# Design review: a nanobody against DinB

The target was the damage-inducible protein DinB from Bacillales, possibly represented here by a single domain.

Target sequence: MRDLFTYNWQVRDEWFNWCAEQPLEELTRQRDGGVGSILQTLLHIIDVEVSWIRAVMGKPDVPINSSEYYTLKEIRTLSQQLRPEIISYFDDDFFMEEKKKVYASWLDESFDKKDVIAHAIVHEVHHIGQLSVWARQLNQLPVSANYIGRNL

The binder was a 123-residue nanobody, numbered sequentially along its chain rather than by an antibody convention.

Starting sequence: QVQLQESGGGLVQAGGSLRLSCAASGQTSSITSMGWFRQAPGKEREFVALITLRVGVTYYADSVQGRFTISRDNAETTVYLQMNSLKPEDTAVYYCAARPRRSLDGPPRDVYWGQGTQVTVSS

Co-folded model of the target and the binder:
Amino acid sequence: MRDLFTYNWQVRDEWFNWCAEQPLEELTRQRDGGVGSILQTLLHIIDVEVSWIRAVMGKPDVPINSSEYYTLKEIRTLSQQLRPEIISYFDDDFFMEEKKKVYASWLDESFDKKDVIAHAIVHEVHHIGQLSVWARQLNQLPVSANYIGRNL
Amino acid sequence: QVQLQESGGGLVQAGGSLRLSCAASGQTSSITSMGWFRQAPGKEREFVALITLRVGVTYYADSVQGRFTISRDNAETTVYLQMNSLKPEDTAVYYCAARPRRSLDGPPRDVYWGQGTQVTVSS
């Protein structure tokens, strides 16, 4: 599980670097097949990770500060804030309670911890695929999605 | 649509108390939790407290734990923040927030925000 988060963060950071080379108009353009724009999709990825992993940690559901247009820099900052805590959590809680229920306050429901963790991981992979399609529509090379060959 | 109305802010001396309230109106049946955030000048908006409406689970920021108490009314569409032992660093605009129920895989849903109420704690 920890290596899958590290993989997602490496790929996400490479997408941030890819985005830094793009005109703002292309990052904010509404597109078919995803969650609005490239920036909105990246923000959605982070919002889903933050919300679910905080629920795993027994922490409150803290909404990402809402503005219609986050800058790339703001999204990168949000992306970094929870990572050390996630790594520490897996190191400390590796052997405990994978069938424990996780309460999601925004759904008023509980789910198995294993499923919540898996959901956060696979949800991002799905949306990264959408970014790859949009990059090719812009006649650009997408960030590599290879898991094999990364230093995890 | 949901509208949030805060009240109860004001000026208080350090060590004093204030009680904020937030009433939700509109399509409130979809709201699963309500809470409070605050923003001091030049700082990012920060979490203060949250309560879930059906079960009543409460959460607090470390900086207010033991001093602030969030509660809800019987209708579960109004929440209160009792703020005791106030400190000058509690000075901020306090915003009520309400989170709608959202699907597991749906797009991001905006949190509903109130307009804010000023809390000023003087020495």
């Amino acid at each position: 599980m920890r290596d899958l988060f590290t993989y997602n963060w490496q790929v996400r950071d490479e997408w941030f670097n890819w985005c830094a080379e793009q005109p703002l108009e292309e990052l904010t353009r509404q597109r078919d097949g995803g969650v609005g724009s490239i920036l909105q999709t990246l923000l959605h990825i982070i919002d889903v990770e933050v919300s679910w992993i905080r629920a795993v940690m027994g922490k409150p559901d803290v909404p990402i500060n809402s503005s219609e247009y986050y800058t790339l820099k703001e999204i990168r900052t949000l992306s970094q804030q929870l990572r050390p805590e996630i790594i520490s959590y897996f190191d400390d809680d590796f052997f405990m309670e994978e069938k424990k229920k996780v309460y999601a306050s925004w759904l008023d429901e509980s789910f198995d911890k294993k499923d919540v963790i898996a959901h956060a991981i696979v949800h991002e992979v799905h949306h990264i695929g959408q970014l790859s399609v949009w990059a090719r529509q812009l006649n650009q090379l997408p960030v590599s999605a290879n898991y094999i060959g990364r230093n995890l | 649509q949901v509208q949030l109305q805060e009240s109860g802010g004001g000026l208080v001396q350090a060590g004093g108390s204030l009680r904020l309230s937030c009433a939700a109106s509109g399509q409130t049946s979809s709201i699963t939790s309500m809470g409070w955030f605050r923003q001091a000048p030049g700082k990012e908006r920060e979490f203060v407290a949250l309560i879930t409406l059906r079960v009543g689970v409460t959460y607090y920021a470390d900086s207010v734990q033991g001093r602030f108490t969030i509660s809800r009314d019987n209708a579960e569409t109004t929440v209160y923040l009792q703020m005791n032992s106030l400190k000058p660093e509690d000075t901020a605009v306090y915003y009520c927030a309400a989170r709608p129920r959202r699907s597991l895989d749906g797009p991001p849903r905006d949190v509903y925000w109130g307009q804010g109420t000023q809390v000023t704690v003087s020495s």

The site on DinB combined helical residues (H44, D47, V48, S51, W52, H119, H123 and H127) with loop residue V35, a loop from G58 to I64, and a strand-and-loop segment from Y103 to F111. All structures and binding outcomes were computed predictions, not measurements. Each round was compared with the working design, meaning the best one up to that point.

## Round 1

L to F at position 50, Y to F at 59 and L to M at 104, versus the starting design: the predicted advantage went to the start. Neither molecule had a reliable modelled placement on DinB, so contacts could not explain the effect of these CDR2 and CDR3 changes. The start remained the working design.

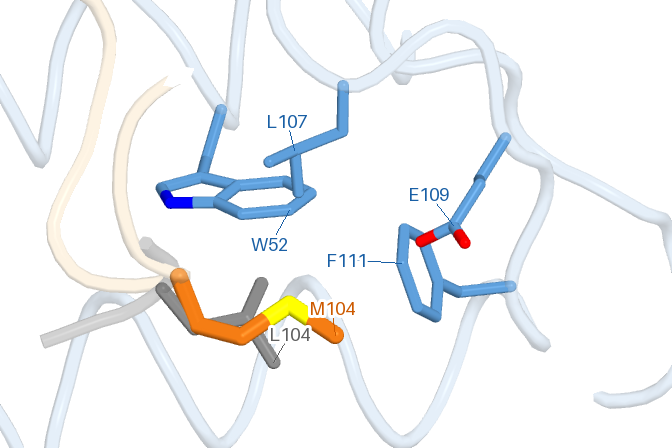
L to M at position 104 near target W52, L107 and F111, with the old side chain gray, the new one orange and target residues blue. Dashes in these pictures mark polar contacts in a single prediction; the text follows the consensus of the predictions, so the two can differ.

## Round 2

Applied to this binder, R to M at position 99, P to R at 107 and V to T at 111 were predicted to be highly beneficial for binding. The nanobody now took a definite position. In CDR3, M99 and T111 both rested against target P63, the T111 backbone hydrogen-bonded to target N65, and R107 grazed target H44. Methionine plausibly suited the nonpolar proline ring better than arginine, but no substitution could be credited alone. All three entered the working design.

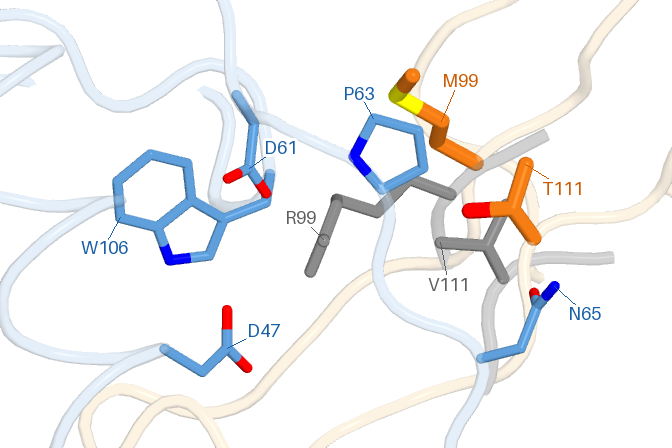
R to M at position 99 and V to T at 111, with target D61, P63 and N65.

## Round 3

For the binder in complex with DinB, R to Y at position 101 with D to Q at 110 was predicted to enhance affinity. Binder R101 had hydrogen-bonded to the backbone of target L107, whereas tyrosine lay against that leucine. Binder D110 had hydrogen-bonded to target S66 and S67, whereas glutamine only brushed that stretch.

Elsewhere in CDR3, R109 gained salt bridges to target D47 and D61, and R107 met target V35. Removing a neighboring negative charge may have freed R109 to pair with those acids. Both substitutions were kept.

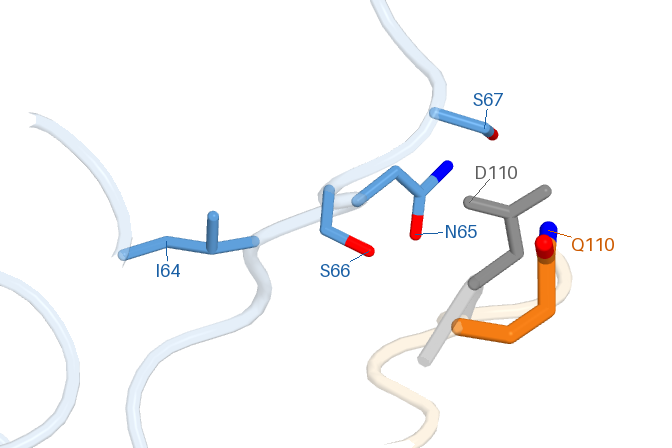
D to Q at position 110, beside target I64, N65, S66 and S67.

## Round 4

T to A at position 32: predicted binding improved over the working design. This CDR1 residue touched target W106 both before and after. The new contacts appeared in CDR3, where binder D105 formed hydrogen bonds to target H44 and H123. A smaller side chain may have let the nanobody settle more comfortably against the bulky tryptophan. A32 was carried forward.

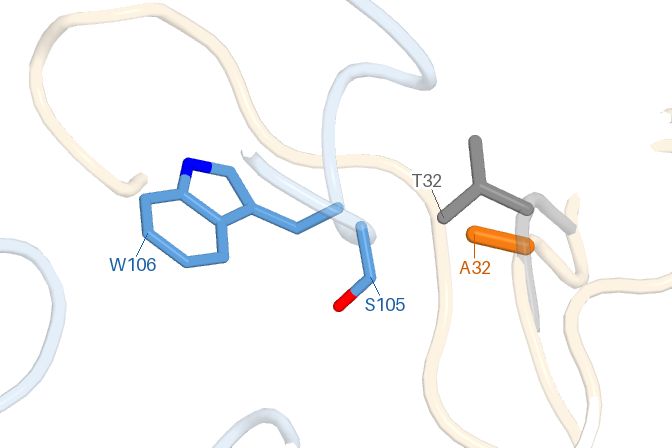
T to A at position 32, beside target S105 and W106.

## Round 5

This round looked at L to Y at position 104 and D to R at 105, and the predicted call was reduced binding. Binder L104 had nestled among target W52, L107 and F111, while D105 had bonded to target H44 and H123. Neither replacement held a stable contact, and binder R107 lost its packing against H44. Tyrosine may have been too large for the hydrophobic patch, and arginine could not accept hydrogen bonds as aspartate did. Both were dropped.

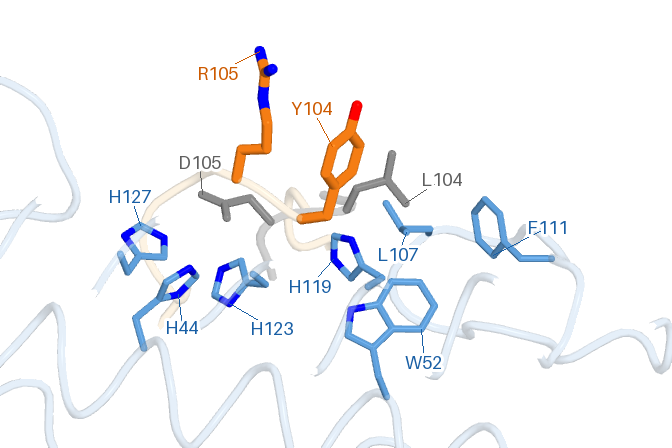
L to Y at position 104 and D to R at 105, with target H44, W52, L107, F111 and H123.

## Round 6

A to R at position 32 and R to L at 54, versus the working design: the working design held a large predicted advantage. In CDR2, L54 still touched target D108 but lacked the arginine's salt bridge. Binder R32 made its own bridge to D108 and stayed against target W106, yet binder D105 lost both histidine bonds and M99 left target D61. Relocating the charge apparently did not compensate, or bulk at 32 disturbed the fit. Neither was kept.

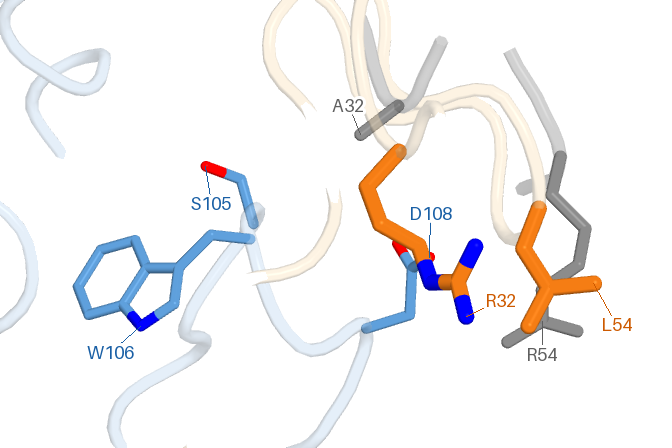
A to R at position 32 and R to L at 54, with target S105, W106 and D108.

## Round 7

Applied alone, R to Y at position 109 was predicted to be detrimental to binding. The arginine had bridged target D47 and D61 and hydrogen-bonded to the backbone of target V62. Tyrosine leaned on target N65 and S66 instead. Binder R102 picked up a bridge to D47, but that seemed insufficient to replace a positive charge between two acids. R109 stayed.

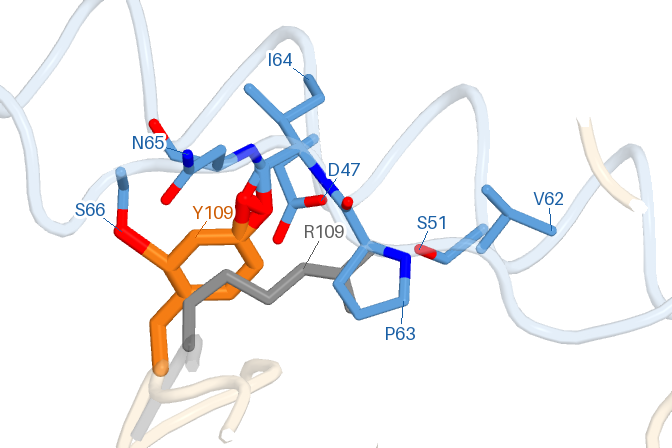
R to Y at position 109, with target D47, V62, N65 and S66.

## Round 8

In the complex, the variant with R to N at position 54, S to F at 103 and Q to H at 110 was predicted to reduce affinity sharply. Binder N54 exchanged the salt bridge to target D108 for a hydrogen bond. F103 and H110 made no lasting contact, at positions that had offered little or none before. Binder L104 also came away from target W52 and L107, perhaps because its bulky new neighbor reshaped CDR3. The effects could not be separated, and the variant was set aside.

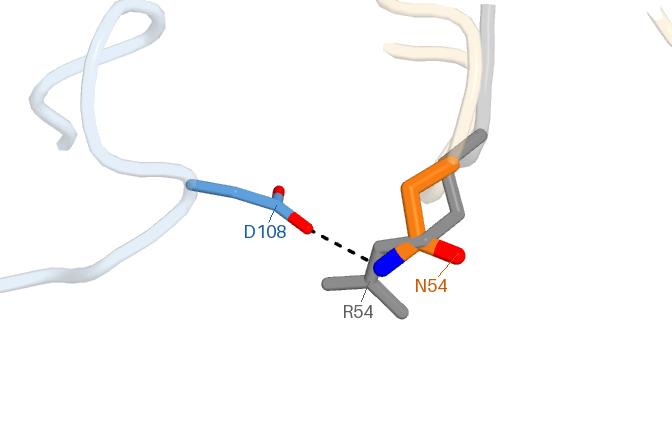
R to N at position 54, beside target D108.

## Round 9

L to I at position 50, Y to T at 101 and R to L at 107: predicted binding deteriorated greatly. In the working design, L50 had touched target P60, Y101 target L107, and R107 target V35 and H44. The variant could not be placed with confidence, so no new contacts were available to explain the decline. Disturbing three contact points at once may have been too much, and none of the changes was retained.

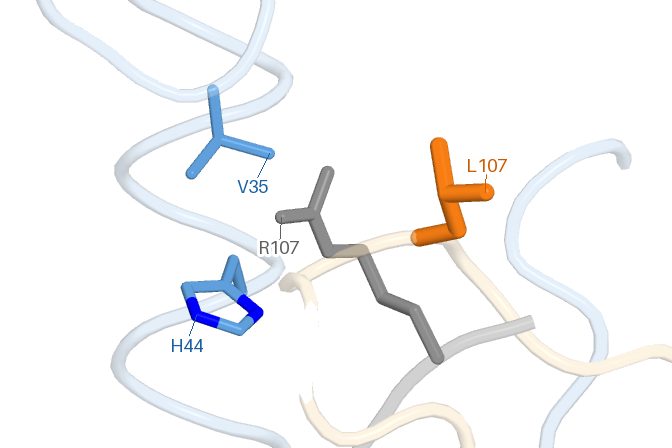
R to L at position 107 near target V35 and H44, with the variant laid onto the earlier design's pose.

## Round 10

The next substitution was R to P at position 107, and the prediction was weaker binding. Restoring the starting proline left only glancing contact with target V35 and H44. Binder L104 also lost target F111, and R109 lost its bridge to target D47. Proline's short, rigid ring probably both reduced reach and altered the surrounding loop. The working design kept R107.

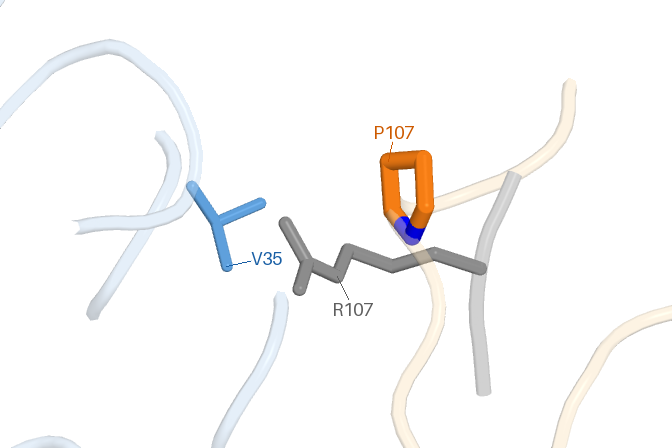
R to P at position 107 near target V35, with the old binder laid onto the new pose.

## Round 11

R to Q at position 109, versus the working design: the predicted advantage lay with the working design. Glutamine made no persistent contact, giving up the bridges to target D47 and D61 and the bond to target V62. Binder D105 and R107 also lost interactions with target H44. With both an aromatic and a polar neutral replacement falling short, charge seemed the likely requirement, and R109 was retained.

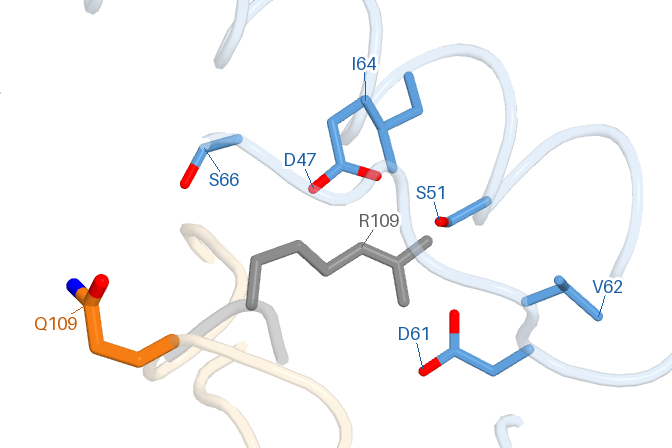
R to Q at position 109, with target D47, D61 and V62.

## Round 12

Applied together, M to I at position 99, Q to Y at 110 and T to V at 111 were predicted to be roughly neutral for binding. Binder I99 kept target D61 but lost P63, V111 still met P63, and Y110 found no regular partner. Framework residues F37 and F47 gained contact with target V62, while binder D105 lost both histidine bonds. Either the added packing offset the losses, or those bonds mattered only modestly. The working design was unchanged.

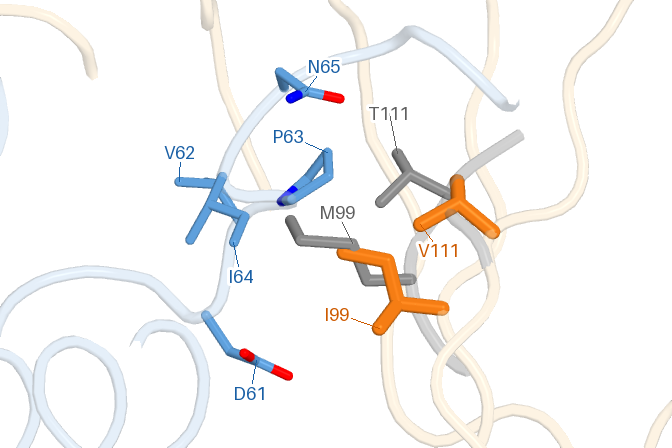
M to I at position 99 and T to V at 111, along target D61 to N65.

## Round 13

For the bound nanobody, R to Y at position 54 with Y to V at 101 was computed to be a strongly affinity-reducing change. Binder Y54 touched target D108 without a salt bridge, and the shorter V101 lost target L107 and only skimmed W106. Binder D105 again lost its histidine bonds. Lost charge pairing and lost hydrophobic cover could both have contributed, and the pair was discarded.

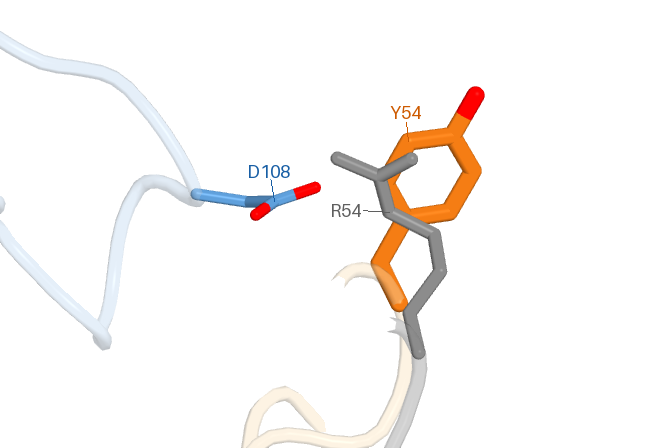
R to Y at position 54, beside target D108.

## Round 14

T to F at position 111: predicted binding held about steady. Phenylalanine sat against target P63 as threonine had, and binder F37 and F47 gained contact with target V62. Since threonine, valine and phenylalanine all reached the proline, this position appeared tolerant of size. T111 stayed in place.

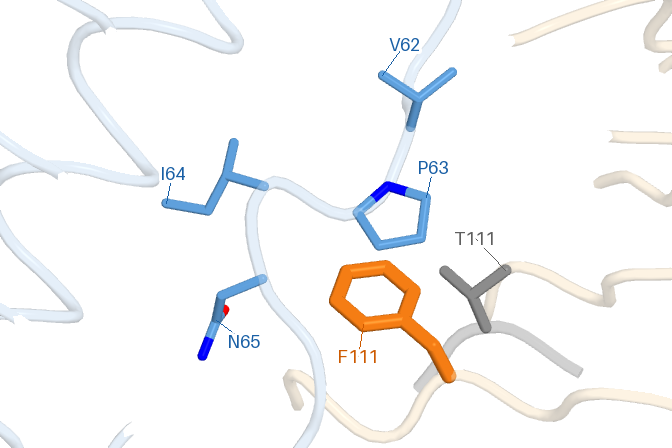
T to F at position 111, with target V62, P63, I64 and N65.

## Round 15

This round examined R to Q at position 54, Y to P at 101 and R to K at 102, and the predicted call was much weaker binding. Binder R102 had hydrogen-bonded to target S51, bridged D61, and met W106 through both packing and a backbone hydrogen bond. R54 and Y101 had engaged target D108 and L107, respectively.

The variant had no dependable placement, leaving the cause uncertain. Glutamine removed a charge, proline may have distorted CDR3, and lysine may not have reproduced arginine's bonding geometry. None was adopted.

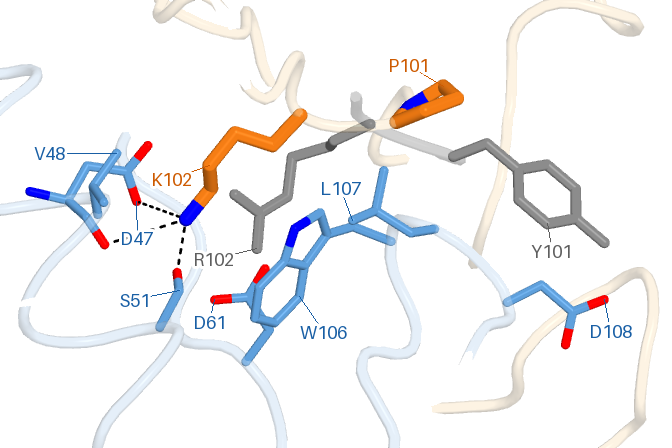
R to K at position 102 and Y to P at 101, with target S51, D61, W106 and L107.

## The final design

The best design came from round 4. It differed from the start by A32, M99, Y101, R107, Q110 and T111, and had a confidently modelled interface with far better predicted binding.

Final sequence: QVQLQESGGGLVQAGGSLRLSCAASGQTSSIASMGWFRQAPGKEREFVALITLRVGVTYYADSVQGRFTISRDNAETTVYLQMNSLKPEDTAVYYCAAMPYRSLDGRPRQTYWGQGTQVTVSS

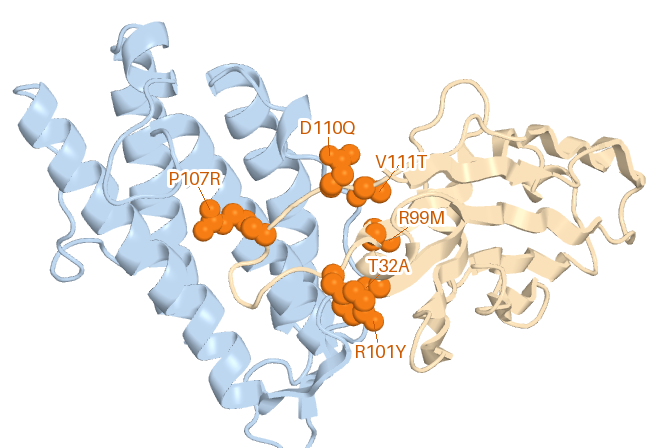
The whole final complex, with DinB pale blue, the nanobody pale orange and side chains that differ from the start as orange spheres.

## What DinB wanted from a binder

The predictions favored positive charges facing the target's acids, supported by hydrophobic packing. Single substitutions gave the clearest evidence: arginine at binder position 109 for target D47 and D61, arginine over proline at 107 for target V35 and H44, and a small alanine at 32 against target W106.

Combined substitutions suggested, less directly, keeping binder R54 for target D108, R102 for target S51, D61 and W106, and aromatic Y101 for target L107. They also supported aliphatic L104 in the patch around target W52 and, more tentatively, a hydrogen-bond acceptor at 105 for the target histidines. Binder positions 99, 110 and 111 appeared more tolerant.

The predictions disfavored neutral residues at binder position 109, and every combination that removed R54, replaced Y101 or enlarged residues 103 to 105. A new contact was not enough in itself: binder R102 gained a salt bridge to target D47 in several variants, all with weaker predicted binding.